Client: Which surface of the target does this antibody Fv cover?

Consultant: It covers a patch of helices and neighbouring loops on the multifunctional methyltransferase subunit TRM112-like protein, where hydrophobic side chains lie among positively charged ones. The structures and outcomes here are a model's predictions, plausible but not confirmed by measurement.

Client: Here is the target sequence: MKLLTHNMLTSKCMKGVTVGYPLKINAFDVKVSEVDFNPEFVSRIIPKLDWNVLYNAAESIGQVEDMPKSIVDDYENNTDFLKKVHRVLLEVEVINGELVCPETGRKFPISNGIPNMLLNEDEV

And the starting antibody, numbered sequentially along each chain: VH: QVELVQSGAEVKKPGESLKISCKGSGYSFGYDFLGWVRQAPGKGLEWMGEIFAQEGLIEYSPSFQGQVTISADKSISTAYLQWSSLKASDTAMYYCARLGDPTTAFAYWGQGTLVTVSS VL: DIALTQPASVSGSPGQSITISCTGTSSDVLKYNPVSWYQQHPGKAPKLMIYEDSKRASGVSNRFSGSKSGNTASLTISGLQAEDEADYYCSSFIKSIRVSVFGGGTKLTVL

Backbone model:
Amino acid sequence: MKLLTHNMLTSKCMKGVTVGYPLKINAFDVKVSEVDFNPEFVSRIIPKLDWNVLYNAAESIGQVEDMPKSIVDDYENNTDFLKKVHRVLLEVEVINGELVCPETGRKFPISNGIPNMLLNEDEV
Amino acid sequence: QVELVQSGAEVKKPGESLKISCKGSGYSFGYDFLGWVRQAPGKGLEWMGEIFAQEGLIEYSPSFQGQVTISADKSISTAYLQWSSLKASDTAMYYCARLGDPTTAFAYWGQGTLVTVSS
Amino acid sequence: DIALTQPASVSGSPGQSITISCTGTSSDVLKYNPVSWYQQHPGKAPKLMIYEDSKRASGVSNRFSGSKSGNTASLTISGLQAEDEADYYCSSFIKSIRVSVFGGGTKLTVL
């Protein structure tokens, strides 16, 4: 699971859940793999991110490094910042672990980098 | 130049399945959020959900979760909206729309696909 | 329940200015989330007019302006023209629940 994916996932479709965001990460295995840098894409995605959620997720799995606590001004023209975002969003991956709903404690397994967000019929 | 081209109008009966398409061109398909927006006859715009095809990320509006399936085929730069069993209340215009750069606003719109569901 | 409330209709005469409001149902919805505005003529796809509260989309006349104060956004159209007669929608992406929401829409009539 990439941290981009984590930033976008909710459990709000569960019965009795109103917020369901962010999901807590319990990471068992983390891998960092090289991904081709696309500065135009990284610039596009930043407005959709909850930055605090991304920062806290990266910190919780030991991958925050020198990432700023806030989005820098004029980031579209800041290649060094865009490379830091690129690494955290796309190159850091939780291979095995679980996501936990913040309201119910429901656990969603992450296996081979893929979170299983499927719900049973009685959970919707 | 960014362009979104949707499949043609559909006339269906209740209980039939349907899959409509949106083909993107002029950009790197899958490296964008592509949304689906419903407009029932004489009604307003309703966001149904969106897909980020490169990562297989799909988000649904709570109003449409379990009602439709959003998918994409990156090899042909095409997104899909699908029903397993149509209802008369699914009669509407359906737009695909893409976010502008860098914003969360929908800057690019398809021409729309009219779906009519009647007995 | 997060919704954006707009007036059902507004009207104005050619050359006048009008304002269309958009208010979130809870006090903080639009305070923390950018607002966009769309114009839709009958039988046409929506067109982006304003994004990030006040920025005009490419090719949009400077007669269109956007503003936001707290939980209320406003679209102002100055120097009204016949072609401005359309439906107008506000929209926002709500980060805390990760959904986009459209307002109910406002029909502008130019008399």

What happens with heavy-chain Tyr31→Ile + Phe52→Ala + Glu59→Asp?

Consultant: This variant comes out behind the start in the prediction. In CDR-H1, Ile31 still rests against target Phe41. In CDR-H2, however, Ala52 loses its contact with that ring, and the shorter Asp59 loses the salt bridge to target Lys12. Either loss could matter, but the replacements cannot be judged separately.

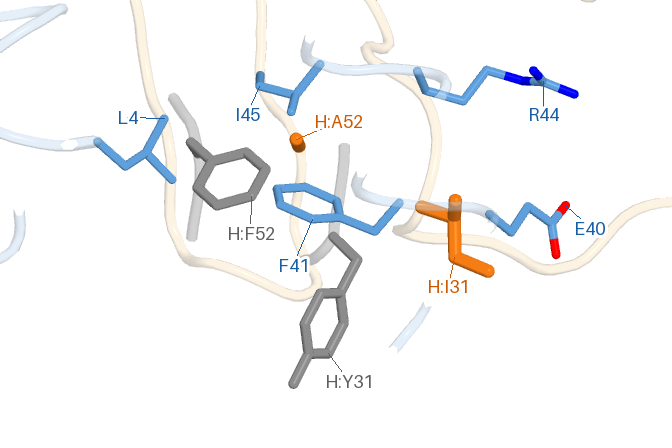
Heavy-chain Tyr31→Ile + Phe52→Ala near target Phe41, Arg44 and Ile45, with old side chains gray, new ones orange and target residues blue. Each close-up shows one of several predicted models, with close polar atoms joined by dashes; only those that persist from model to model count as bonds in the text.

Client: And light-chain Arg98→Tyr?

Consultant: It underperforms the start in silico. This CDR-L3 arginine lies against target Met8, Thr10 and Tyr21 and hydrogen-bonds to the backbone of target Asn7 and Lys48. Tyrosine touches target Met8 and Lys48 and makes a backbone hydrogen bond to Lys12, which apparently does not replace the arginine's network.

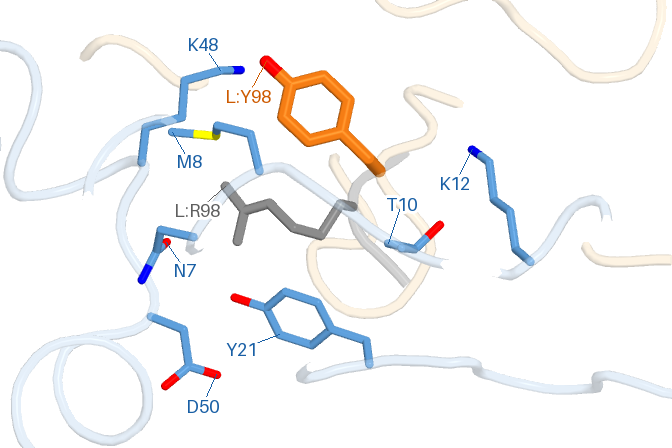
Light-chain Arg98→Tyr among target Asn7, Met8, Tyr21 and Lys48.

Client: What about heavy-chain Asp32→Tyr + heavy-chain Leu57→Ile + light-chain Asn33→Glu?

Consultant: That comes out ahead in the prediction and becomes the best design so far, so all three carry forward. Heavy-chain Tyr32 leans on target Arg44 and hydrogen-bonds to it, where aspartate had no lasting contact. Heavy-chain Ile57 keeps target Leu4 and trades Thr5 for Met8, while light-chain Glu33 makes no stable contact. The tyrosine is a plausible contributor, though its effect is not isolated.

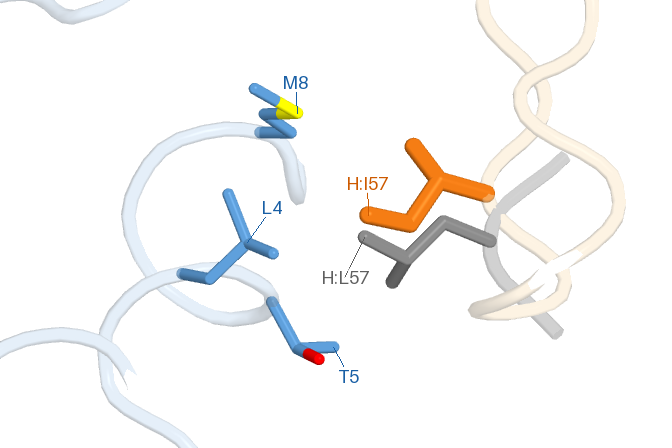
Heavy-chain Leu57→Ile beside target Leu4, Thr5 and Met8.

Client: How does light-chain Ser96→His fare?

Consultant: It draws level with the best design so far in silico and is not kept. Both side chains only graze target Val19, Tyr21 and Asp50, so histidine seems to add little.

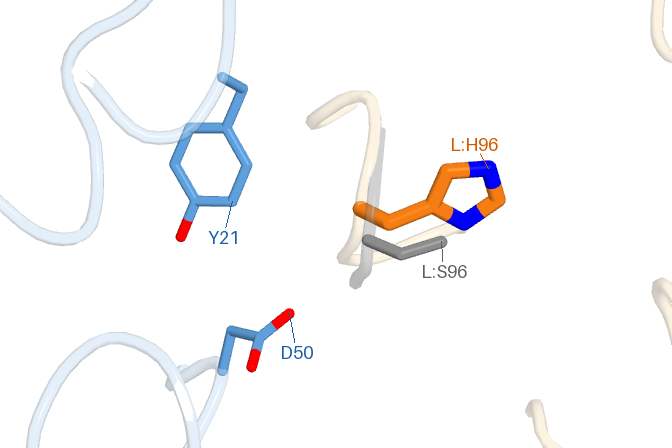
Light-chain Ser96→His near target Tyr21 and Asp50.

Client: And light-chain Phe93→Arg?

Consultant: The prediction puts it far behind. The CDR-L3 phenylalanine lies against target Lys48, whereas the variant cannot be placed reliably on the target. Replacing a ring with a positive charge beside that lysine is probably unfavorable.

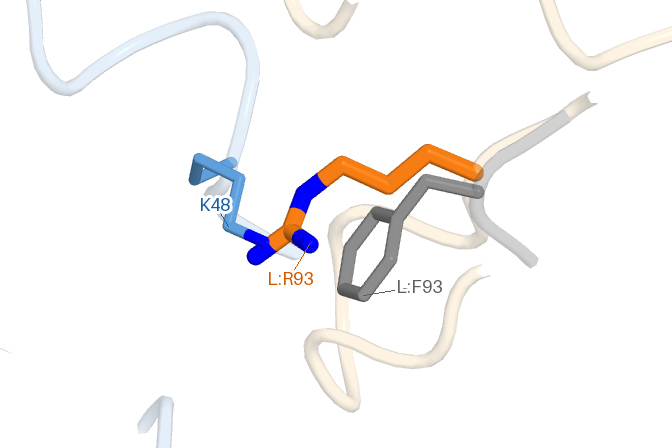
Light-chain Phe93→Arg by target Lys48, with the variant laid onto the earlier pose.

Client: What does heavy-chain Phe33→Tyr do?

Consultant: It performs about the same in silico, so phenylalanine stays. The CDR-H1 ring still meets target Ile45 and Lys48, though no longer Met8. The extra hydroxyl appears tolerated without being useful.

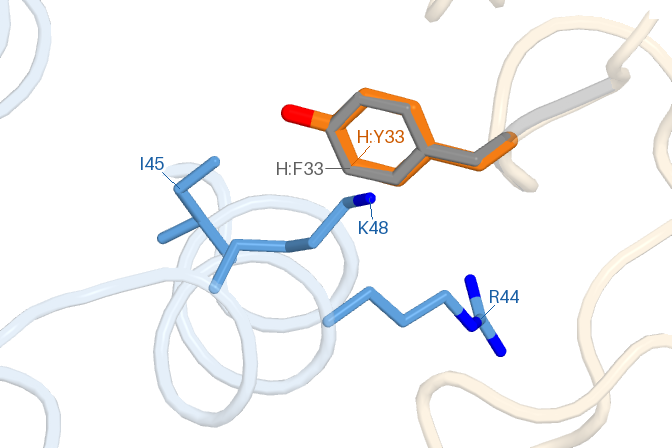
Heavy-chain Phe33→Tyr near target Arg44, Ile45 and Lys48, with the old binder laid onto the new pose.

Client: And light-chain Arg98→Glu?

Consultant: This underperforms by a wide margin in silico. Glutamate retains only the contact with target Met8, losing Thr10, Tyr21 and the hydrogen bonds to Lys12 and Lys48. An acid might seem suited to those lysines, but arginine's reach and hydrogen bonding probably count for more.

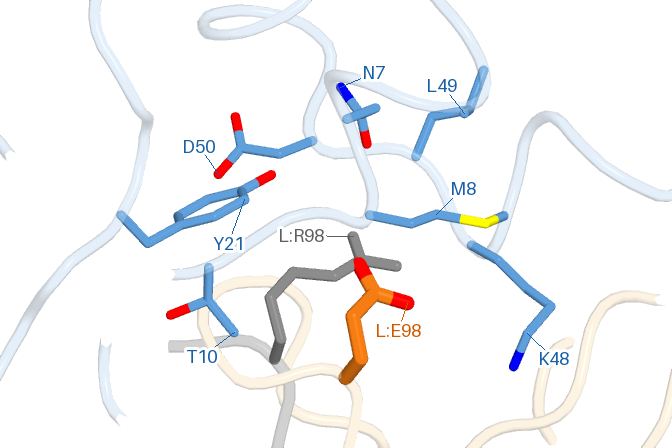
Light-chain Arg98→Glu among target Met8, Thr10, Tyr21 and Lys48.

Client: What about heavy-chain Leu99→Asp + light-chain Lys95→Ser + light-chain Arg98→Leu?

Consultant: It comes out behind in the prediction. Asp99 in CDR-H3 gains a salt bridge to target Lys48, but heavy-chain Asp101 loses its bridge to target Arg44. Light-chain Ser95 scarcely reaches target Leu49 and Asp50, where lysine rested, and light-chain Leu98 keeps target Met8 and Tyr21 without hydrogen bonds. Together, the losses seem to outweigh the gain.

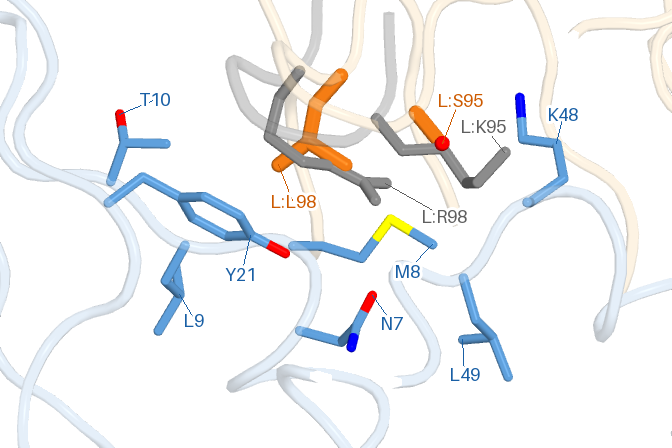
Light-chain Arg98→Leu + Lys95→Ser near target Met8, Tyr21, Lys48 and Leu49.

Client: And light-chain Lys95→Tyr + Ser96→Phe + Arg98→Leu?

Consultant: This variant falls far behind in the prediction. It removes the lysine lying against target Leu49 and Asp50, along with the hydrogen-bonding arginine. No dependable arrangement of the complex emerges, so contacts cannot show which replacement is responsible.

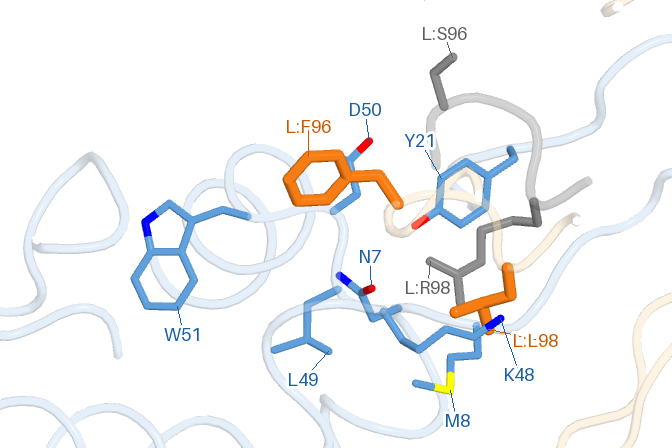
Light-chain Arg98→Leu + Ser96→Phe near target Met8, Tyr21 and Asp50, with the variant laid onto the earlier pose.

Client: How about heavy-chain Phe33→Met + Glu59→Ile + Thr103→Val?

Consultant: It roughly ties in silico and is not adopted. On the heavy chain, Met33 keeps target Met8 and Lys48 but loses Ile45, Ile59 settles against target Met8, and Val103 meets target Arg44 and Lys48. Heavy-chain Tyr60 loses its backbone hydrogen bond to target Lys12, so gains and losses may cancel.

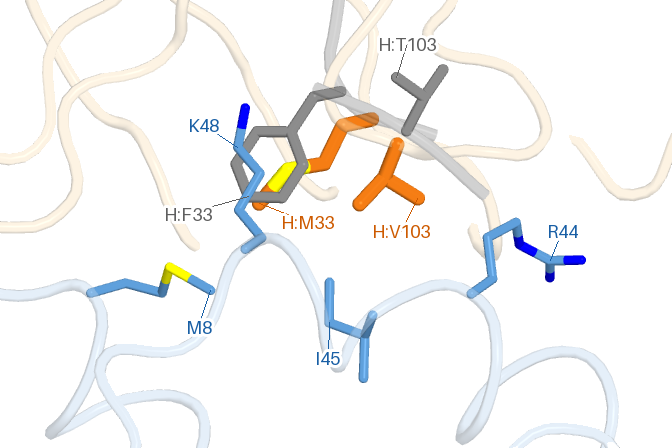
Heavy-chain Phe33→Met + Thr103→Val beside target Met8, Arg44, Ile45 and Lys48.

Client: And light-chain Val99→Trp?

Consultant: The prediction is essentially unchanged, and valine stays. Tryptophan lies against target Lys12, which valine only brushes, but covering more of that loop residue brings no evident benefit.

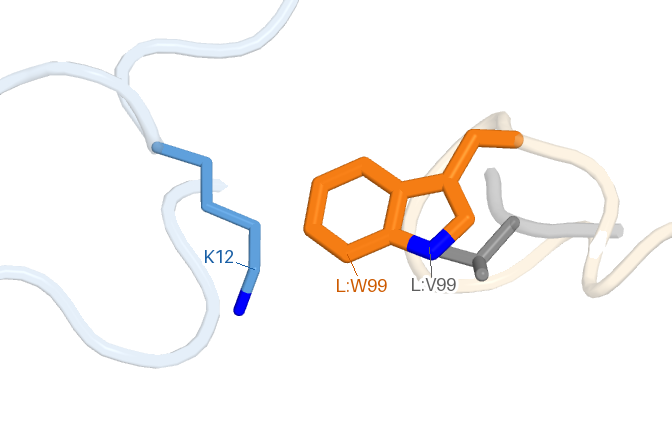
Light-chain Val99→Trp next to target Lys12.

Client: What happens with heavy-chain Glu50→Gln?

Consultant: It underperforms severely in silico. The CDR-H2 glutamate forms a salt bridge with target Lys48, and with glutamine the antibody's placement becomes uncertain. Because the two side chains are similar in size, the lost charge is the likely cause.

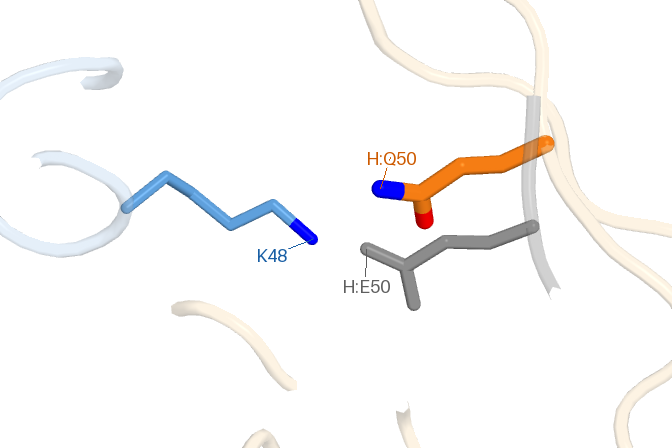
Heavy-chain Glu50→Gln next to target Lys48.

Client: And light-chain Ser100→Arg?

Consultant: It comes out far ahead in the prediction and is carried forward in the best design so far. The CDR-L3 serine had no consistent target contact, while arginine sits near target Lys48. Like charges ordinarily repel, so the contacts do not explain this gain.

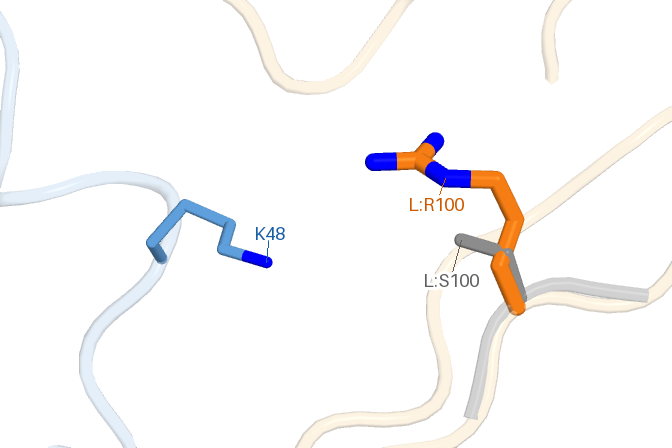
Light-chain Ser100→Arg near target Lys48.

Client: What about heavy-chain Tyr32→Arg?

Consultant: The two finish level in silico, so tyrosine remains. Arginine loses the hydrogen bond to target Arg44 but still lies against it, despite their shared charge. Side-chain contact may matter more here than that bond.

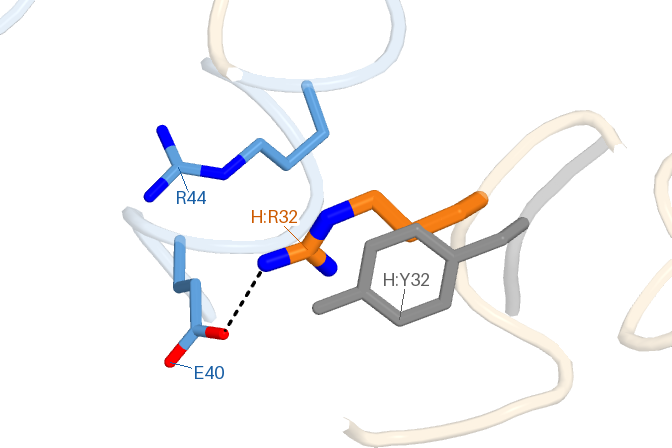
Heavy-chain Tyr32→Arg near target Glu40 and Arg44.

Client: And light-chain Arg98→Ser?

Consultant: That lands far behind in the prediction. Serine hydrogen-bonds to target Lys48 but gives up Met8, Thr10 and Tyr21. The antibody shifts, and heavy-chain Phe33 and Ile57 also lose target Met8, suggesting that the long arginine helps position both chains.

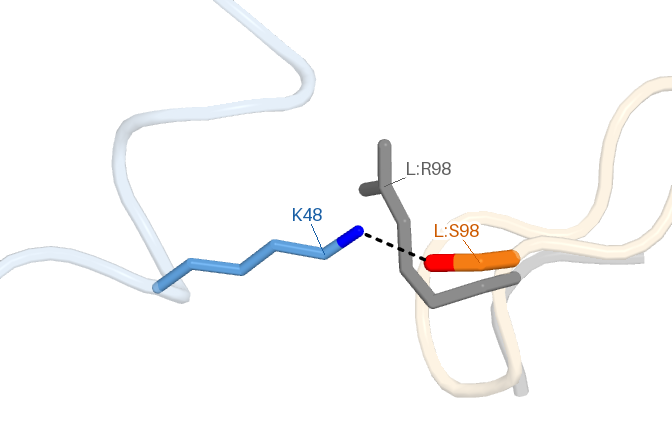
Light-chain Arg98→Ser by target Lys48, with the old binder laid onto the new pose.

Client: How does heavy-chain Phe52→Leu fare?

Consultant: It outperforms the best design so far in silico and takes its place. Leucine keeps target Phe41 while giving up Ile45, and heavy-chain Glu59 gains contact with target Met8. Leucine may fit more easily while still reaching target Phe41, which alanine in the earlier combination did not.

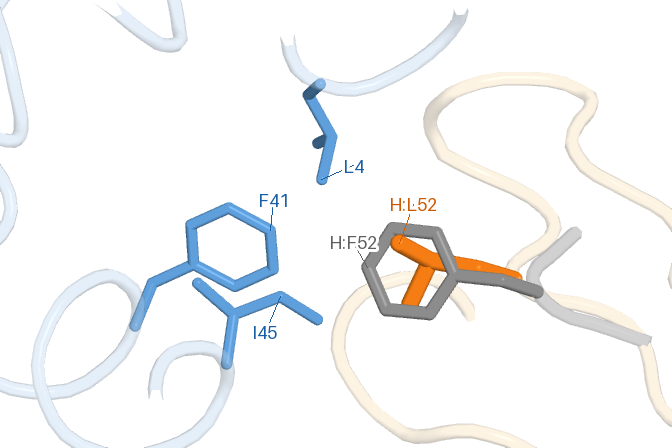
Heavy-chain Phe52→Leu beside target Leu4, Phe41 and Ile45.

Client: And heavy-chain Tyr31→Val + heavy-chain Asp101→Tyr + light-chain Lys95→Asp?

Consultant: The variant underperforms heavily in silico. Before the change, heavy-chain Tyr31 touches target Phe41, heavy-chain Asp101 forms a salt bridge with target Arg44, and light-chain Lys95 lies along target Lys48, Leu49 and Asp50. Losing that bridge or placing an acid near target Asp50 could hurt, but there is no trustworthy structure to check.

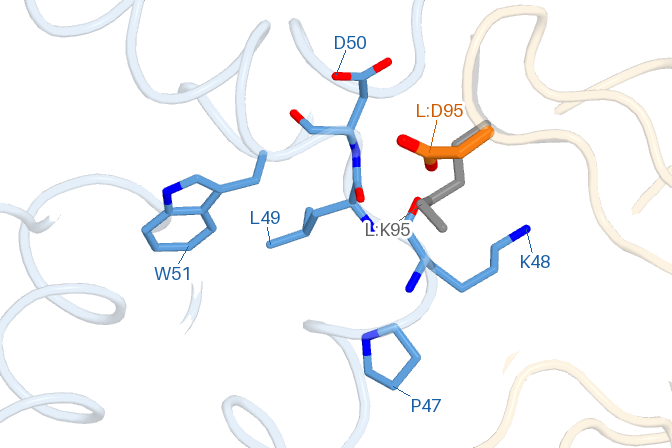
Light-chain Lys95→Asp near target Lys48, Leu49 and Asp50, with the variant laid onto the earlier pose.

Client: Which design is best overall?

Consultant: The one combining heavy-chain Asp32→Tyr + Phe52→Leu + Leu57→Ile with light-chain Asn33→Glu + Ser100→Arg. It comes out far ahead of the start in the prediction, with a confidently modelled interface.

Its sequence is: VH: QVELVQSGAEVKKPGESLKISCKGSGYSFGYYFLGWVRQAPGKGLEWMGEILAQEGIIEYSPSFQGQVTISADKSISTAYLQWSSLKASDTAMYYCARLGDPTTAFAYWGQGTLVTVSS VL: DIALTQPASVSGSPGQSITISCTGTSSDVLKYEPVSWYQQHPGKAPKLMIYEDSKRASGVSNRFSGSKSGNTASLTISGLQAEDEADYYCSSFIKSIRVRVFGGGTKLTVL

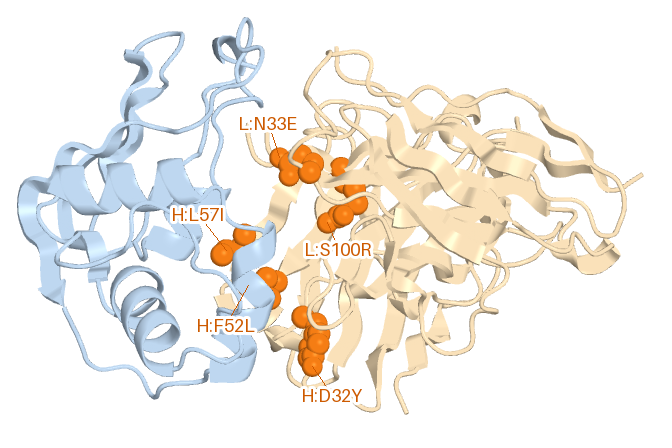
The whole final complex, with the target pale blue, the binder pale orange and side chains that differ from the start as orange spheres.

Client: So what does this target want from a binder?

Consultant: The predictions favor surrounding target Lys48 with an acid at heavy-chain 50 and an aromatic ring at light-chain 93. They favor arginine at light-chain 98, spanning target Met8, Thr10 and Tyr21 while bonding to the backbone, and arginine at light-chain 100, for reasons that remain unclear.

On the hydrophobic patch, they prefer leucine at heavy-chain 52 against target Phe41. The best design also sets heavy-chain Ile57 against target Leu4 and Met8, and meets target Arg44 with a large side chain at heavy-chain 32 and an acid at heavy-chain 101, though support for these comes mainly from combined replacements. Heavy-chain 33 and light-chain 96 and 99 tolerate the alternatives tried.

The predictions argue against neutralizing heavy-chain Glu50, putting a positive charge at light-chain 93 or replacing light-chain Arg98, and more tentatively against replacing light-chain Lys95. Charge alone is a poor guide on this basic surface, where reach, packing and hydrogen bonding appear to matter as well.